# Exploring a minibinder against a DUF4145 domain-containing protein

On this DUF4145 domain-containing protein, the binder covers an exposed strand, a largely hydrophobic helical patch beside it, and neighbouring loops, with acidic side chains at the rim. The 71-residue minibinder pairs its first strand with the target's strand and lays its second helix alongside.

Target sequence: MSESGGDNSQPDLLSGISDIDAVSHLLADLHNDLPGKVTRLRYLADIGEALGTEGTMLFGGIATFNAWAEARSSFAYGNFAATTLLCQSLVENLLAAFLHAGLMDNLPSRIVFRDTLKRCRERDLISSQDTHDLERLMSLRNPLSHFRTVYDDQNIDHRAIQTSVRSSDLIEQDAWFAIGLAVRILAKPQFGSDEATGYKSNSR

Starting binder: GIDINIIFYGNLPPEVYARFGRDLLAEELGDSVDDVTVHAGVEPSDLTDAEARALVTRIVKDGARRLKALR

Modelled complex:
Amino acid sequence: MSESGGDNSQPDLLSGISDIDAVSHLLADLHNDLPGKVTRLRYLADIGEALGTEGTMLFGGIATFNAWAEARSSFAYGNFAATTLLCQSLVENLLAAFLHAGLMDNLPSRIVFRDTLKRCRERDLISSQDTHDLERLMSLRNPLSHFRTVYDDQNIDHRAIQTSVRSSDLIEQDAWFAIGLAVRILAKPQFGSDEATGYKSNSR
Amino acid sequence: GIDINIIFYGNLPPEVYARFGRDLLAEELGDSVDDVTVHAGVEPSDLTDAEARALVTRIVKDGARRLKALR
Repeated sequence: MSESGGDNSQPDLLSGISDIDAVSHLLADLHNDLPGKVTRLRYLADIGEALGTEGTMLFGGIATFNAWAEARSSFAYGNFAATTLLCQSLVENLLAAFLHAGLMDNLPSRIVFRDTLKRCRERDLISSQDTHDLERLMSLRNPLSHFRTVYDDQNIDHRAIQTSVRSSDLIEQDAWFAIGLAVRILAKPQFGSDEATGYKSNSR
Repeated sequence: GIDINIIFYGNLPPEVYARFGRDLLAEELGDSVDDVTVHAGVEPSDLTDAEARALVTRIVKDGARRLKALR
């Protein structure tokens, strides 16, 4: 499978990719760093136990659901920048949607993340440490979606120089932080199932 | 309106319970609910229809209680 199965001298009929070639590329991509992918998948299964086995209400509609689903698949597959972006989208939508659904007429239809955090903190929905960690998540996300010069503290290449860590390793470290924080937020009593927050710690 | 996902771990198609969950949540909150989506979880289980409805009911009542606590 290392070579094209359609090694054909007629270029116009085989200028596209065959189904067999497409499958071969996908399998090679899966095989790349397979031990790492398995490790992260097992980690996701382990932390999923903190969210319970029966289910939960996830506030924020399909955008929040897809952000959580794709954050997990991106993390498992080693798409670490996507993981951090999706974790930010998840927590931002979750927290804002919860406030909006509970307080409806007292909130604007659009809330910026820092205002969401402030309102959650004032109501003791998140701790001071949670607020710090969520602000850090946003700072890790910002250079992935907004241009930053190499002189900016958020710039990933700048961070690599300052920490003597390769940029690729920093992006992975950020994703591990992001997914762990996302689970910590989802597991809080106001968002988690009764199973996850108390009496069923011994079930599975 | 209110956009909420109900995530449960079952083998049944989640769309079968979306209308049930939406109607129940609207009843619990006394509000108009725009959309409720029910999703299968990461590790599905073998639930009967009655068990799935009971689980959705528990999830909705827990979530409604938590929203009401903000109000």

All structures and outcomes here are computed predictions, untested by experiment. Each candidate is built on and compared with the template, the best design so far.

## R71I

The binder's terminal R71 hydrogen-bonds to the backbone of target A101 and G102. What happens to binding with R71I?

Prediction: It weakens, and the template stays. The candidate cannot be placed reliably on the target, but isoleucine's inability to make those side-chain hydrogen bonds is a plausible cause.

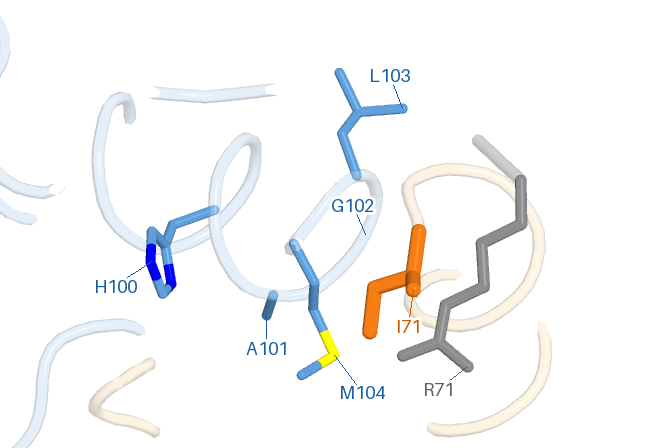
R71I overlaid on the earlier pose near target A101 and G102, with the old side chain gray, the new one orange and target residues blue. Throughout, dashed lines are the polar contacts of just the one model drawn; the discussion ignores those that don't recur across predictions.

## L67I

Binder L67, in the second helix, rests against target F59, F98 and A101. Does L67I cost affinity?

Prediction: No, affinity rises, and this becomes the template. I67 keeps the F59 and A101 contacts but loses F98, suggesting that fit matters more than reach.

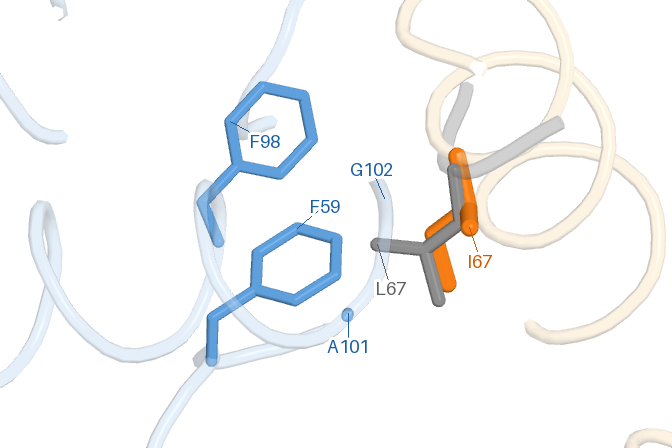
L67I beside target F59, F98 and A101.

## D62N

In the same helix, binder D62 sits near target D194, another negative charge. Is D62N better, worse or a tie?

Prediction: A tie, so D62 stays. N62 hydrogen-bonds to the backbone of target P189 and G192, but binder R66 loses its bond to P189, and packing against target E54 and T56 thins. Gains and losses may cancel.

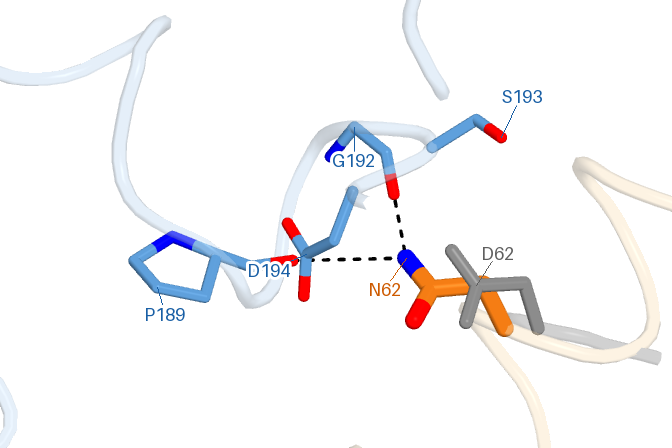
D62N near target P189, G192 and D194.

## I67M

Binder I67 nestles against target F59 and A101. Does I67M improve on the template?

Prediction: No, binding declines sharply, and I67 stays. Methionine keeps both contacts and even reaches target M57, so contacts alone don't explain the drop. The site may prefer compact, beta-branched isoleucine to leucine or flexible methionine.

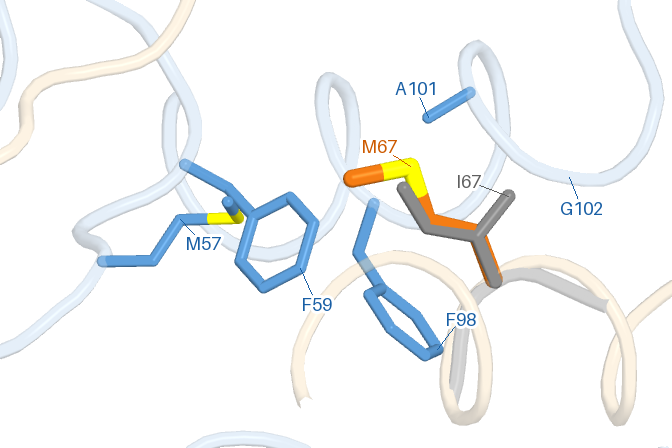
I67M among target M57, F59 and A101.

## L70D

Late in the second helix, binder L70 covers target F98, L99, G102 and L103. How does binding respond to L70D?

Prediction: It gets weaker, so L70 remains. Aspartate touches only F98, and its charge probably suits this oily patch poorly.

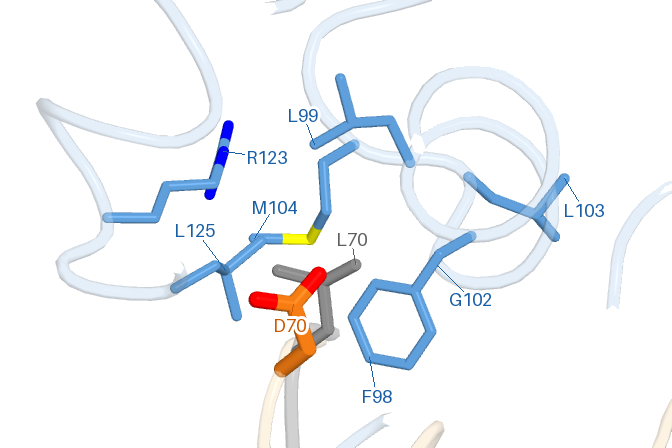
L70D facing target F98, L99, G102 and L103.

## G41H

Binder G41, in the second strand, only grazes target F65. Do we lose affinity with G41H?

Prediction: No, we gain a great deal, and H41 joins the template. Histidine presses against F65, its ring likely supplying a packing surface that glycine lacks.

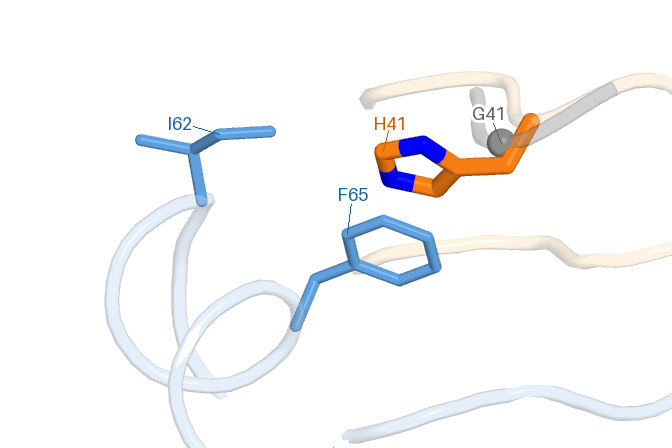
G41H beside target I62 and F65.

## I4V and Y9K

In the binder's first strand, I4 contacts target M57 and F59, while Y9 brushes target T53 and E54. How does I4V with Y9K rate: better, worse or tied?

Prediction: Better, and both substitutions carry forward. V4 keeps the same partners, K9 skims T53, and binder R66 gains contact with target S193. These small shifts don't clearly explain the gain, and neither substitution can be credited alone.

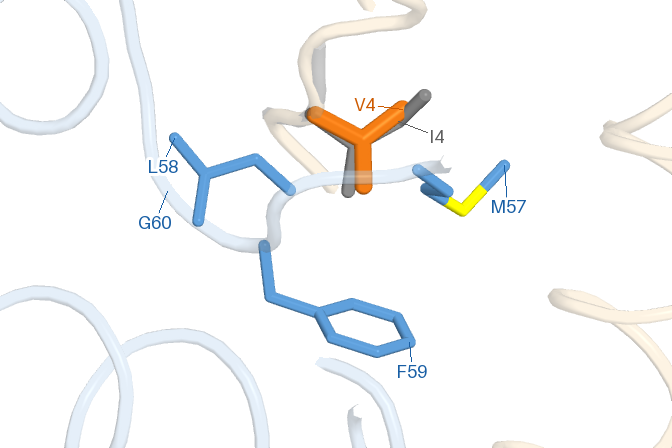
I4V beside target M57 and F59.

## D62N on the updated template

Binder D62 now lies directly against target D194. Does D62N improve binding in this setting?

Prediction: No, binding is on a par, and the template stands. N62 hydrogen-bonds to D194, but binder R66 stops packing against target G192 and S193, perhaps offsetting any relief from repulsion.

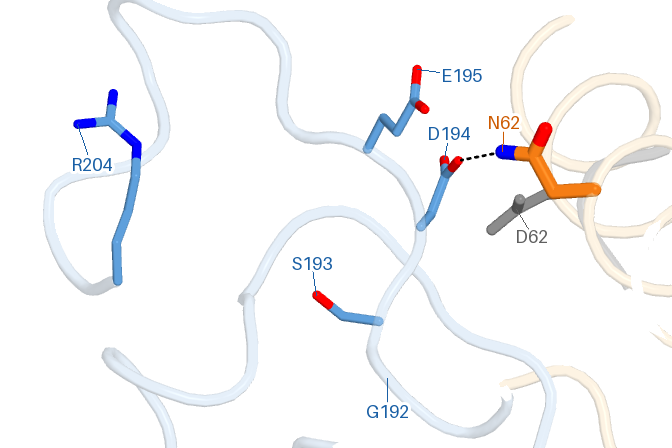
D62N near target G192, S193 and D194.

## L55K and R71I

Binder L55, in the second helix, touches target E54. Binder R71 hydrogen-bonds to target A101's backbone and contacts G102 and M104. What do L55K and R71I together do to binding?

Prediction: They weaken it, and neither is kept. K55 forms a salt bridge with E54, while I71 retains only G102. Given its earlier result alone, R71I is the likelier cause.

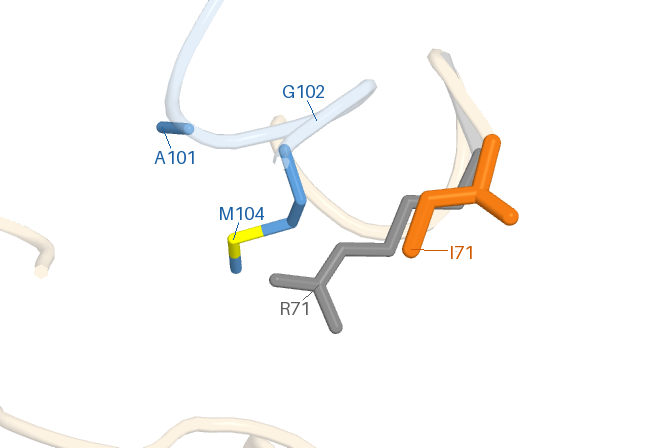
R71I near target A101, G102 and M104.

## K61S

Binder K61, in the second helix, has no stable partner on the target. Does K61S sacrifice affinity?

Prediction: No, affinity holds, and the template is unchanged. Serine finds no partner either, probably explaining the tolerance, although binder R66 loses its packing with target G192 and S193.

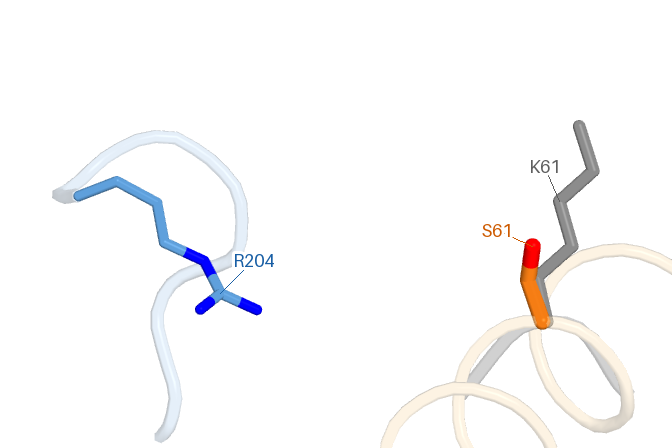
K61S with target R204.

## I7V and F8Y

In the first strand, binder I7 pairs backbones with target T56 and leans on T56 and F65, while binder F8 grazes target G55. Is I7V plus F8Y better, worse or level?

Prediction: Worse, so both are dropped. V7 keeps the backbone bond and F65 but loses the T56 packing, Y8 still only grazes G55, and binder R66 leaves target S193. The shorter valine may be responsible, though neither substitution is tested alone.

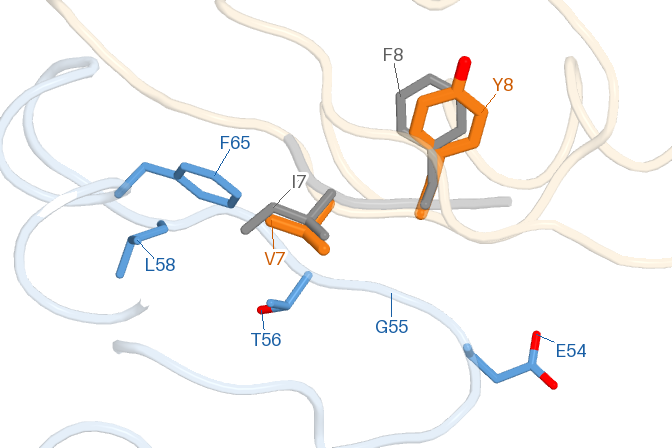
I7V and F8Y near target G55, T56 and F65.

## D31L

Binder D31, in a loop, scarcely reaches target M104. Does the D31L candidate bind better than the template?

Prediction: No, about equally, and it is set aside. Binder L31 and I2 settle against M104, and binder G1 gains a backbone hydrogen bond to target H100. Binder R71 loses its bond to target A101, possibly cancelling the benefit.

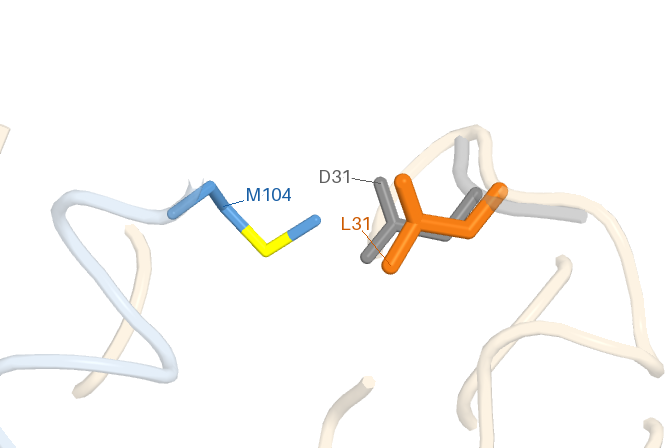
D31L beside target M104.

## K61Y

Binder K61 makes no lasting contact with the target. What happens to binding if we choose K61Y?

Prediction: Very little, and K61 stays. Like serine, tyrosine finds no steady partner, suggesting this position lies outside the working interface.

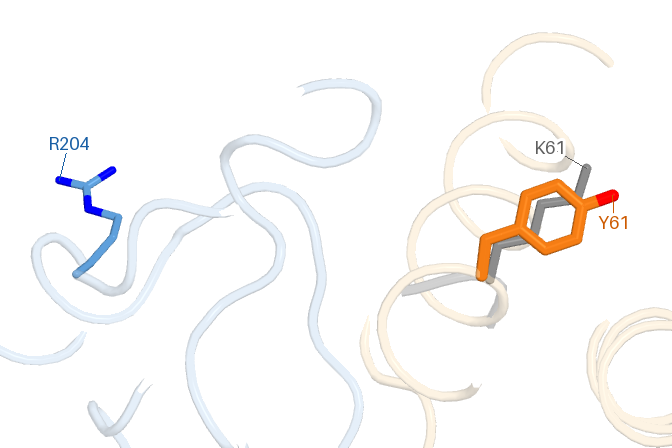
K61Y with target R204.

## R65K

Binder R65, in the second helix, forms a salt bridge with target D194. Does affinity fall with R65K?

Prediction: No, it is maintained, though the template keeps R65. Lysine loses the bridge, and binder R66 no longer rests on target G192 and S193. The bridge seems dispensable, perhaps because R66 also pairs with D194.

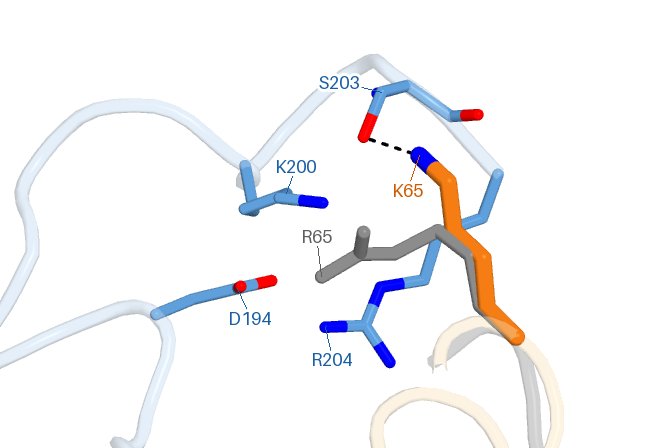
R65K near target D194.

## H41W

Binder H41 sits against target F65. Should we call H41W better, worse or a tie?

Prediction: A tie, so H41 remains. Tryptophan keeps F65, and both it and binder H39 gain contact with target I62. Histidine's ring may already capture most of the available benefit.

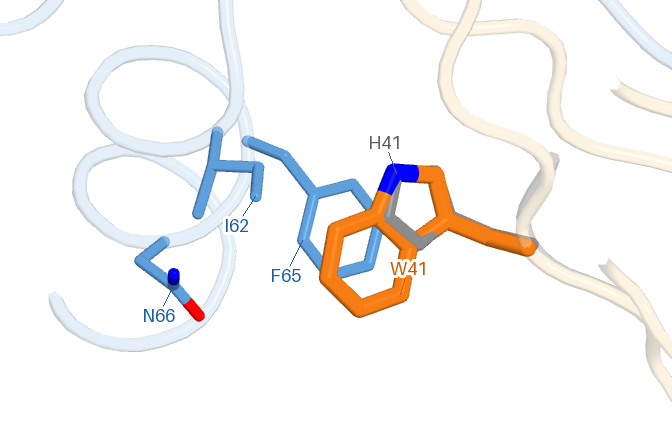
H41W beside target I62 and F65.

## L55I and D62N

Binder L55 touches target E54, and binder D62 abuts target D194. Does combining L55I with D62N improve binding?

Prediction: No, it is comparable, and neither is adopted. I55 still meets E54, N62 only brushes target G192, S193 and D194, and binder R66 loses its G192 and S193 packing. Repulsion from D194 appears to be a minor burden at most.

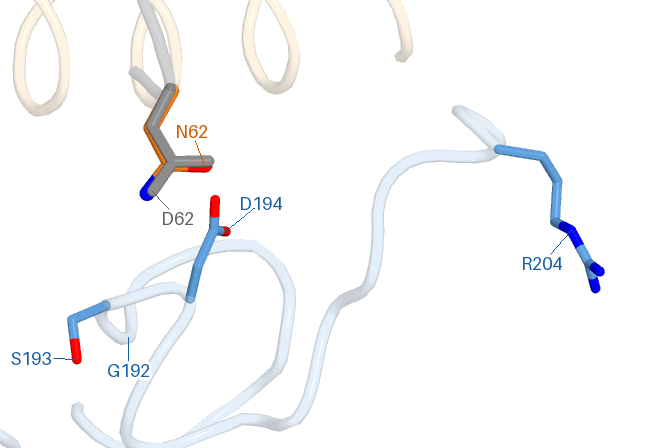
D62N with target G192, S193 and D194.

## I2K and D62P

Binder I2, in the first strand, contacts target A101, while binder D62 borders target D194. Where does binding go with I2K and D62P?

Prediction: It becomes much weaker, and both are discarded. K2 touches target H100, A101 and M104, and binder I67 gains target F98. P62 makes only glancing contacts, while binder R66 loses its hydrogen bond to target G192 and its packing there and at S193. Proline may distort the helix, but lysine's share of the damage is unknown.

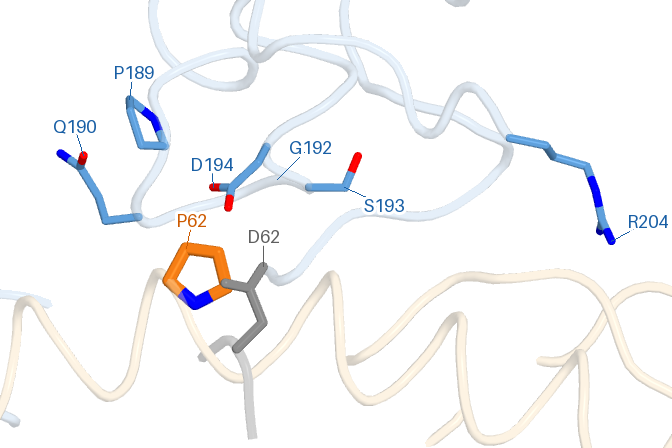
D62P near target P189, G192 and D194.

## The resulting design

The best design carries I4V, Y9K, G41H and L67I, and is predicted to bind far better than the start.

Final binder: GIDVNIIFKGNLPPEVYARFGRDLLAEELGDSVDDVTVHAHVEPSDLTDAEARALVTRIVKDGARRIKALR

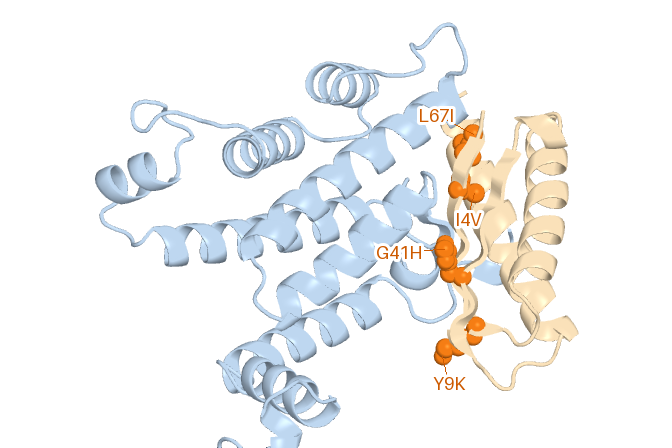
The final complex, with the target pale blue, the binder pale orange and side chains that differ from the start as orange spheres.

## What this target wants

The modelled interface rests on backbone pairing between binder D3, N5 and I7 and target G60, L58 and T56. Beside it, binder V4 and I59 cover target M57, while binder R66 grips the target's backbone at P189 and G192 and bridges to D194.

On the binder, the predictions favor a ring at position 41, histidine or tryptophan, against target F65. They also favor isoleucine at 67 against target F59 and A101, hydrophobic leucine at 70, and arginine at 71 to reach the target's backbone. Binder V4 and K9 are supported only as a pair, as is keeping I7 and F8. Positions 31, 61 and 65 tolerate the substitutions tried, and 62 accepts asparagine.

The predictions argue against methionine at binder position 67, aspartate at 70, isoleucine at 71, and I2K combined with D62P. Extra contacts alone are a poor guide: predicted binding seems to depend more on how well each side chain fits its site.